Tuning a minibinder against a DUF7684 domain-containing protein

The surface this binder covers, on a bacterial DUF7684 domain-containing protein, includes a strand bearing methionine and tryptophan, an aspartate-rich helix, a hydrophobic helical patch and several acidic loops. All structures here, and every gain, loss or tie, are computational estimates rather than measurements.

Target sequence: MQRVPTYLHLLPDGELPRWLANGPFRCVVIVQADVSPDWRSKLSAWMVDAGCLYMMAWGSECSRWDDAVDDANLARFDYGEIPEDKFVMTTWHEDASLVEVFWFAKELANHPSVALNDTLLLHVATNASAAEMLAAFENAKD

Starting minibinder, 63 residues: MKRKKKRIIIHVAPGAYQAIWSIEPIPLSLIKMENFESPEEFFKALFELKRKFLNLPEEEEEQ

In silico complex, binder last:
């Protein structure tokens, strides 16, 4: 059974998280609002700096979130070579349900160099829905 | 200045996982999960492909 994920709600274009992970984690970014490109870049940099090594994007313009995390990862190494144990894997999930992404996060979002035992659900929306999101993550199955 | 952006597009759909990597806008490779022994092996290969792809220098490759 997966560990219980951490849920964080962020307002679009709002304050970045103050939470600091205690080790590497995977992140499902759930985008249910439009955000500015600058804010997307800042949050992406935050994820990389906080220790995210696998990011799964779902929702509004999710491929741009994939691109933003890739750029943040490259920027940390001055656009040079990223070592394997610092490489942030990213996927974006167009045409999938959020439950399918949660299943993916539990079963397939692995890193070859680093064990990822913790999951962050990062919910970008005008309203929080922690209980619903946590229940959906717990109940997600193939 | 070139706007060549290397990306991997992972289309996750029921029954069909595939990845396309490209120098935008031209796709250069397509790999499909059906050609791997398991989903785990597919995503492991995808990790290696994406890392190799993103680590290519933006300038010119040296021999």
């Amino acid at each position: 059974m997966q560990r219980v994920p951490t849920y964080l709600h962020l307002l679009p274009d709002g304050e970045l998280p103050r939470w600091l992970a205690n080790g590497p984690f995977r992140c499902v970014v759930i985008v249910q609002a439009d955000v500015s490109p600058d804010w997307r870049s800042k949050l992406s940099a935050w994820m990389v700096d906080a220790g995210c090594l696998y990011m799964m994007a779902w929702g509004s313009e999710c491929s741009r979130w994939d691109d933003a995390v890739d750029d943040a990862n490259l920027a940390r190494f001055d656009y040079g070579e990223i070592p394997e144990d610092k490489f942030v894997m990213t996927t974006w999930h167009e045409d999938a349900s959020l439950v399918e992404v949660f299943w993916f996060a539990k079963e397939l979002a692995n890193h070859p160099s680093v064990a990822l035992n913790d999951t962050l659900l990062l919910h970008v929306a005008t309203n929080a829905s922690a209980a619903e999101m946590l229940a959906a993550f717990e109940n997600a199955k193939d | 200045m070139k706007r060549k952006k290397k990306r991997i597009i992972i289309h996750v759909a029921p029954g069909a996982y595939q990845a396309i990597w490209s120098i935008e806008p031209i796709p250069l490779s397509l790999i499909k999960m059906e050609n791997f022994e398991s989903p785990e092996e597919f995503f492991k290969a995808l990790f290696e492909l994406k890392r190799k792809f993103l680590n290519l220098p933006e300038e010119e490759e040296e021999q």

Each candidate is made from and compared with the reference, the best design so far. Replacements are always in the binder, and the target's residues are labelled as such.

The first candidate combines Y17I and N55L. Y17, on the second strand, grazes target W103, while N55, on the first helix, touches target E81 and hydrogen-bonds to target I82's backbone. The ranking is essentially unchanged, so the starting design stays. I17 meets target W103 and L108, and L55 trades its hydrogen bond for packing, so gains and losses may cancel.

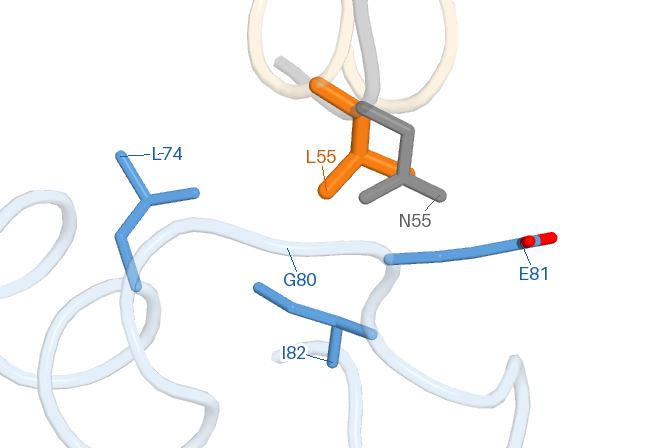
N55L beside target E81 and I82, with the old side chain gray, the new one orange and target residues blue. These views use one predicted model apiece and draw its polar contacts as dashes; the discussion ignores those that don't recur across predictions.

F43Q replaces a first-helix phenylalanine resting against target F104 and L108. This candidate ranks far higher and becomes the reference. Q43 hydrogen-bonds to target Y54 and the backbone of target L108, and the binder shifts, pairing its G15 backbone with target E94. An amide probably suits this spot because it can satisfy polar groups beside the hydrophobic patch.

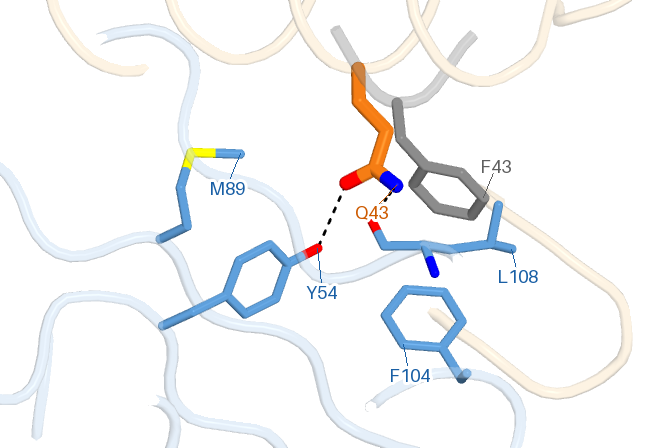
F43Q among target Y54, M89, F104 and L108.

Next come K6V, R7Q and N55Q. On the first strand, K6 has no steady partner and R7 forms a salt bridge with target D67; N55 meets target E81 and I82. The combination underperforms in silico and is dropped. Q7 keeps a hydrogen bond in place of the bridge, Q55 still holds target I82, and the binder shifts, losing its G15 backbone bond. No single replacement can be blamed.

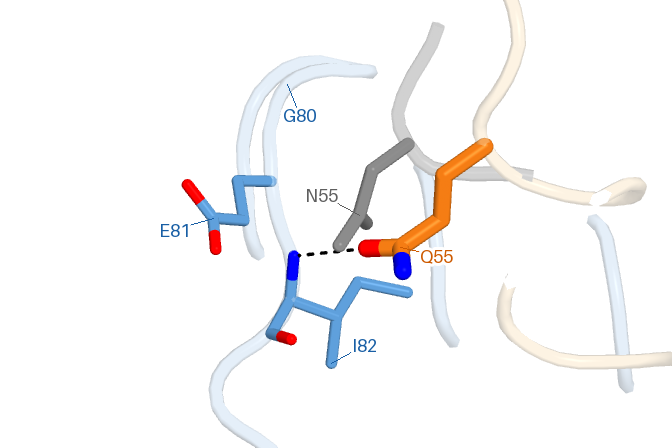
N55Q near target G80, E81 and I82.

Q18S and E48Y alter a second-strand glutamine that brushes target M89, T90 and W92, and a first-helix glutamate without steady contacts. The pair is predicted to strengthen binding and is kept. S18 hydrogen-bonds to target T90's backbone, while Y48 hydrogen-bonds to target E84 and leans on target P112. Removing a negative charge near an acidic loop may help, and the gain comes despite Q43 losing its hydrogen bonds.

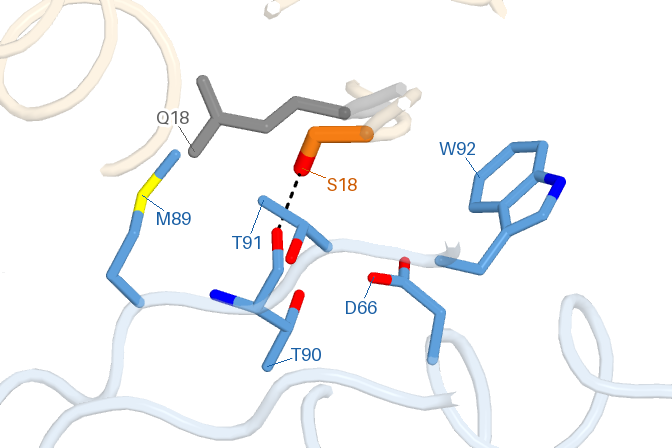
Q18S beside target M89, T90 and W92.

I9K and E59N change a first-strand isoleucine lying on target W92 and a second-helix glutamate with no steady partner. The candidate ranks far lower, and the reference stands. K9 reaches target S63 and D67 in a shifted pose that loses G15's backbone bonds. The lysine may pull the strand toward the acidic helix, though its effect is not isolated.

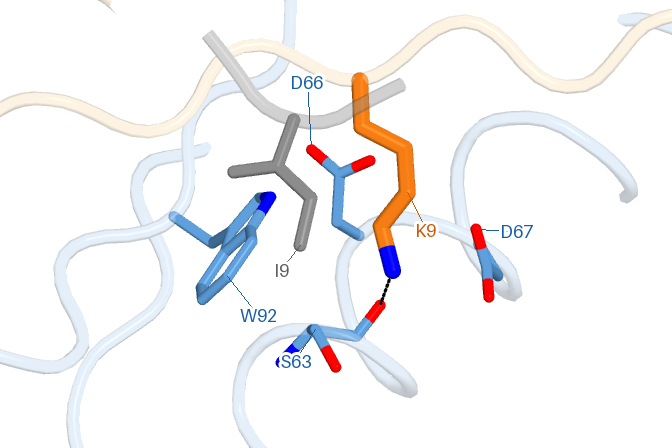
I9K near target S63, D67 and W92, with the old binder laid onto the new pose.

Another candidate combines R7Q, I9K and V12K along the first strand. R7 pairs with target D67, I9 touches target W92, and V12 touches target T91 and F104. It outperforms the reference in silico, and all three carry forward. In a shifted pose, Q7 hydrogen-bonds to target S63 and D66. Salt bridges join K9 to target E94 and D95, K12 to target D142, and binder R3 to target D67 and D71. Both R7Q and I9K appeared in losing candidates, so their value seems to depend on the surrounding charges.

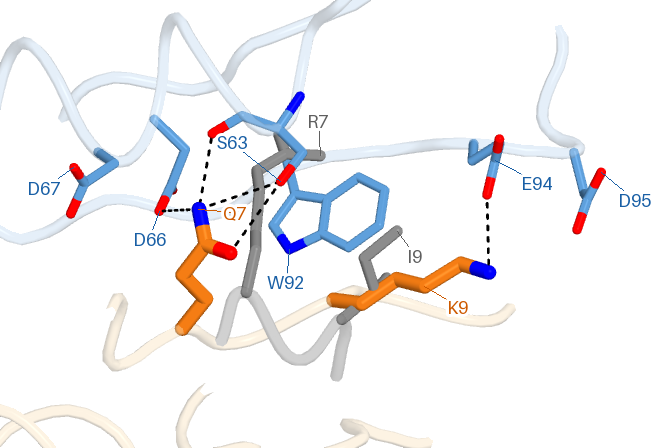
R7Q and I9K near target S63, D66, E94 and D95, with the old binder laid onto the new pose.

K5F changes a loop lysine touching target D67, while R51S removes a first-helix arginine that bridges to target E81 and contacts target I82, E84 and F87. This is expected to be a much weaker binder and is discarded. F5 lies on the acidic helix, R3 loses its salt bridges, and S51 retains only target F87. Lost charge pairing is a likely cause.

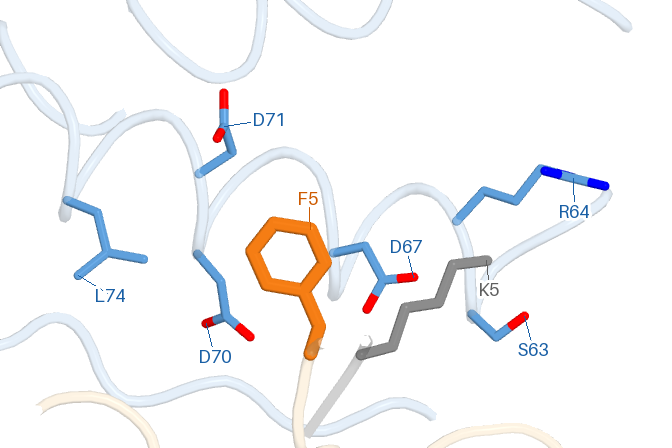
K5F beside target D67, D70 and D71.

K9F and Q43I replace the lysine paired with target E94 and D95 and the glutamine again hydrogen-bonded to target Y54 and L108. Predicted binding weakens sharply, so neither is kept. F9 touches the same neighbours without salt bridges, and I43 rests on target F104 and L108. Nonpolar contact apparently cannot repay the lost polar interactions.

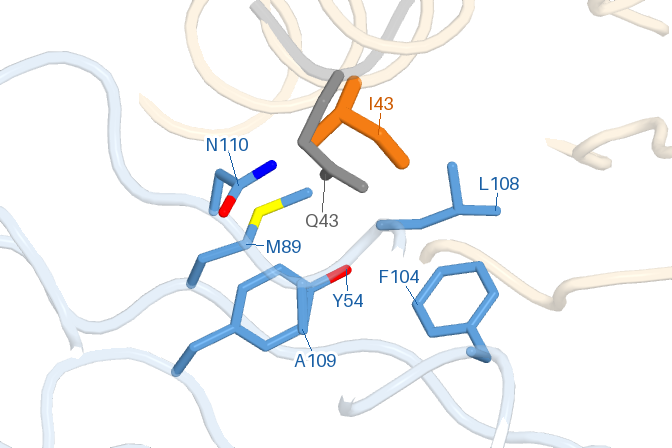
Q43I among target Y54, F104 and L108.

E58L alters a second-helix residue with no lasting target contact. It ranks far below the reference and is dropped. L58 also finds no partner, and Q7 loses hydrogen bonds to target S63 and D66. Local contacts do not explain the drop.

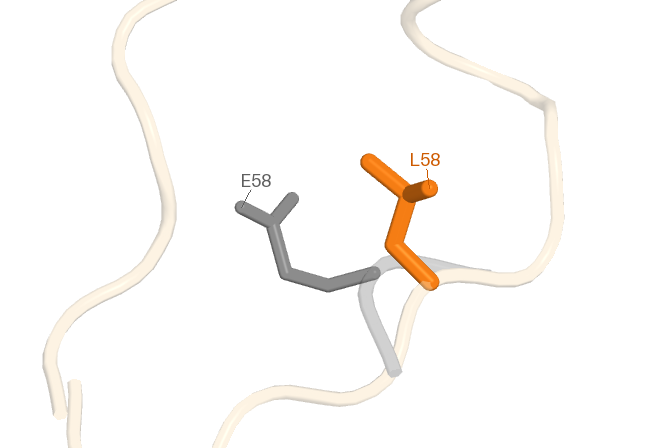
E58L, with no target residue close enough to draw.

I8M replaces a first-strand isoleucine that touches target T91 and pairs backbones with target W92. The candidate underperforms badly in silico, so I8 stays. M8 keeps the backbone bond but loses target T91. Isoleucine's branched side chain favors strand geometry and may steady this pairing better than flexible methionine.

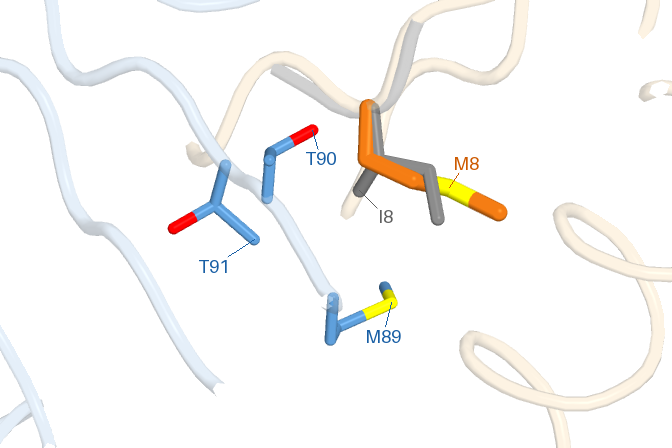
I8M beside target M89, T90 and T91.

P14G and P25G replace loop prolines, neither in steady contact with the target. The result ranks higher and becomes the reference. The glycines make no steady contacts either, while R3 gains a hydrogen bond to target D67's backbone and I8 loses target T91. Looser loops might let the binder settle, but the contacts offer no clear explanation.

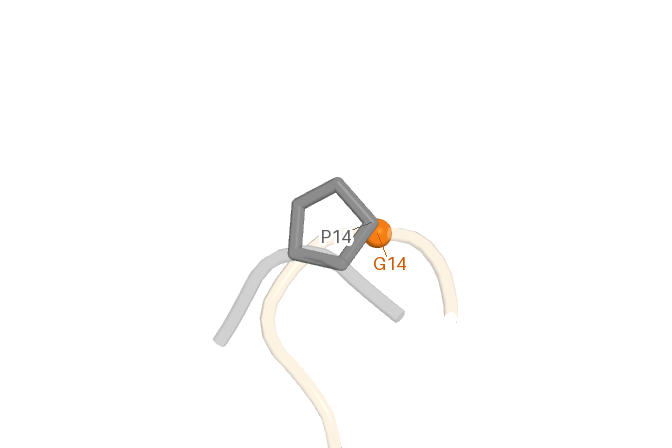
P14G, with no target residue near enough to show.

R3F and Q7R change the loop arginine bridging to target D67 and D71 and the glutamine bonded to target S63 and D66. Together they are predicted to weaken binding greatly and are set aside. F3 retains only target L74, while R7 pairs with target D67. That bridge seems a poor substitute for R3's wider network.

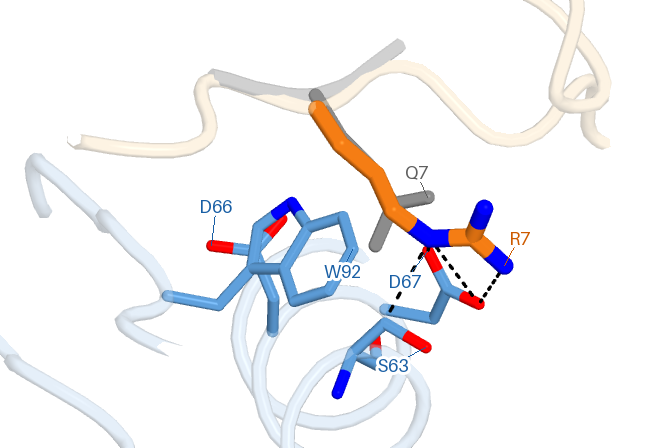
Q7R near target S63, D66, D67 and W92.

K5N, F47N and Y48N each introduce asparagine. K5 touches target D67, first-helix F47 nestles among target E84, F87, M89, H111 and P112, and Y48 meets target E84 and P112. The candidate ranks much lower and is not kept. N47 retains only target P112, and the other two lose steady contact. Asparagine is probably too small and polar to replace the rings.

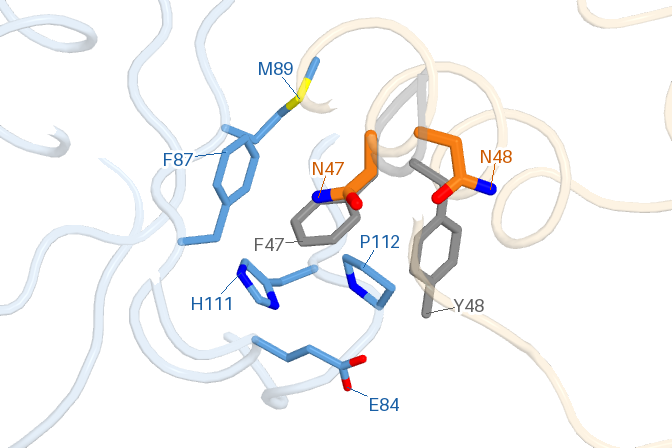
F47N and Y48N among target E84, F87, M89 and P112.

K44M and K50I replace first-helix lysines. K44 skims target P112, whereas K50 bridges to target D66 and D70, touches target F87 and hydrogen-bonds to target T90. The pair underperforms heavily in silico and is rejected. The binder cannot be placed reliably, so its new contacts are unknown. Losing K50's charge pairing is a plausible cause.

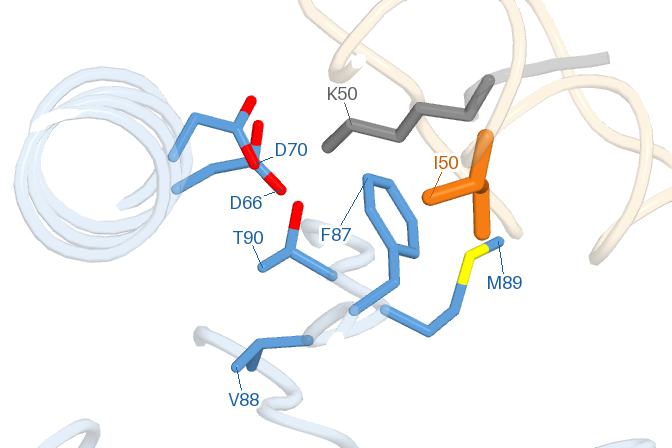
K50I near target D66, D70 and T90, with the variant laid onto the reference's pose.

Q7I, I8E and R51Y alter residues bonded respectively to target S63 and D66, target W92, and target E81 and I82. A far weaker binder is expected, and the reference holds. The pose moves, I7 and E8 lack steady contacts, and Y51 stays on its target loop without a salt bridge. The acidic surface may repel E8, although any of the three could contribute.

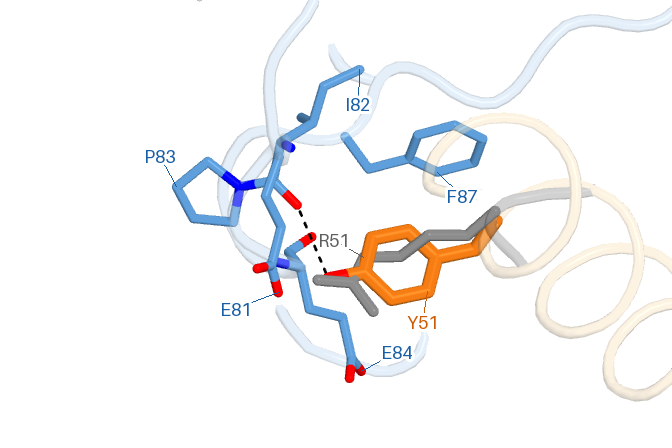
R51Y beside target E81, I82, E84 and F87.

R3K and F47N change the arginine paired with target D67 and D71 and the ring seated among target F87, M89 and H111. This candidate ranks far lower and is dropped. K3 touches only target L74. N47 gains a hydrogen bond to target N110's backbone but loses target E84, F87 and H111. Both arginine's reach and the ring's bulk may matter.

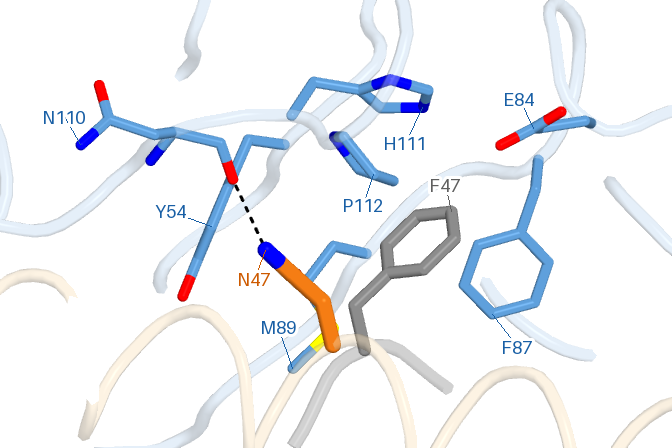
F47N among target F87, M89, N110 and P112.

The best design overall carries R7Q, I9K, V12K, P14G, Q18S, P25G, F43Q and E48Y. It ranks far higher than the start, and its interface is predicted with confidence.

Final sequence: MKRKKKQIKIHKAGGAYSAIWSIEGIPLSLIKMENFESPEEFQKALFYLKRKFLNLPEEEEEQ

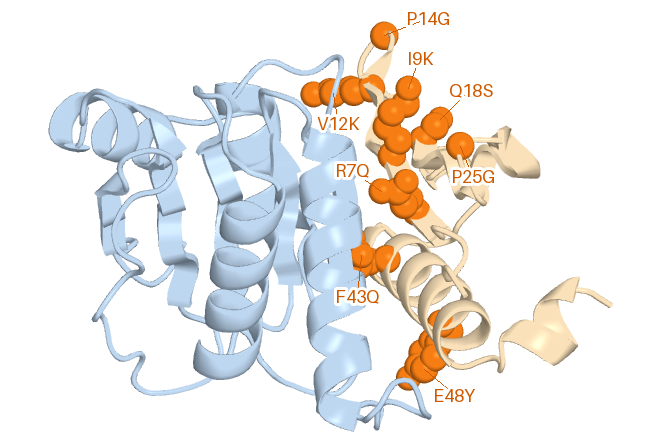
The final complex, with the target pale blue, the binder pale orange and side chains that differ from the start as orange spheres.

The predictions favor a binder that meets this target's acids with well-placed positive charges: R3 and K50 at the aspartate-rich helix, R51 at target E81, K9 at target E94 and K12 at target D142. They favor isoleucines at binder positions 8 and 10, pairing backbones with target W92, and aromatic rings at 47 and 48, near target E84 and P112. Glutamine at binder position 43 gives the clearest isolated gain, while glutamine at 7 is favored alongside K9 and K12. The glycines at 14 and 25 help as a pair without steady target contact.

The predictions disfavor trading the binder's salt bridges and hydrogen bonds for hydrophobic contact, or shrinking its aromatic rings, though most of that evidence comes from combined replacements. I8M and E58L each rank far lower alone, so even a conservative change, or one away from the interface, needs checking.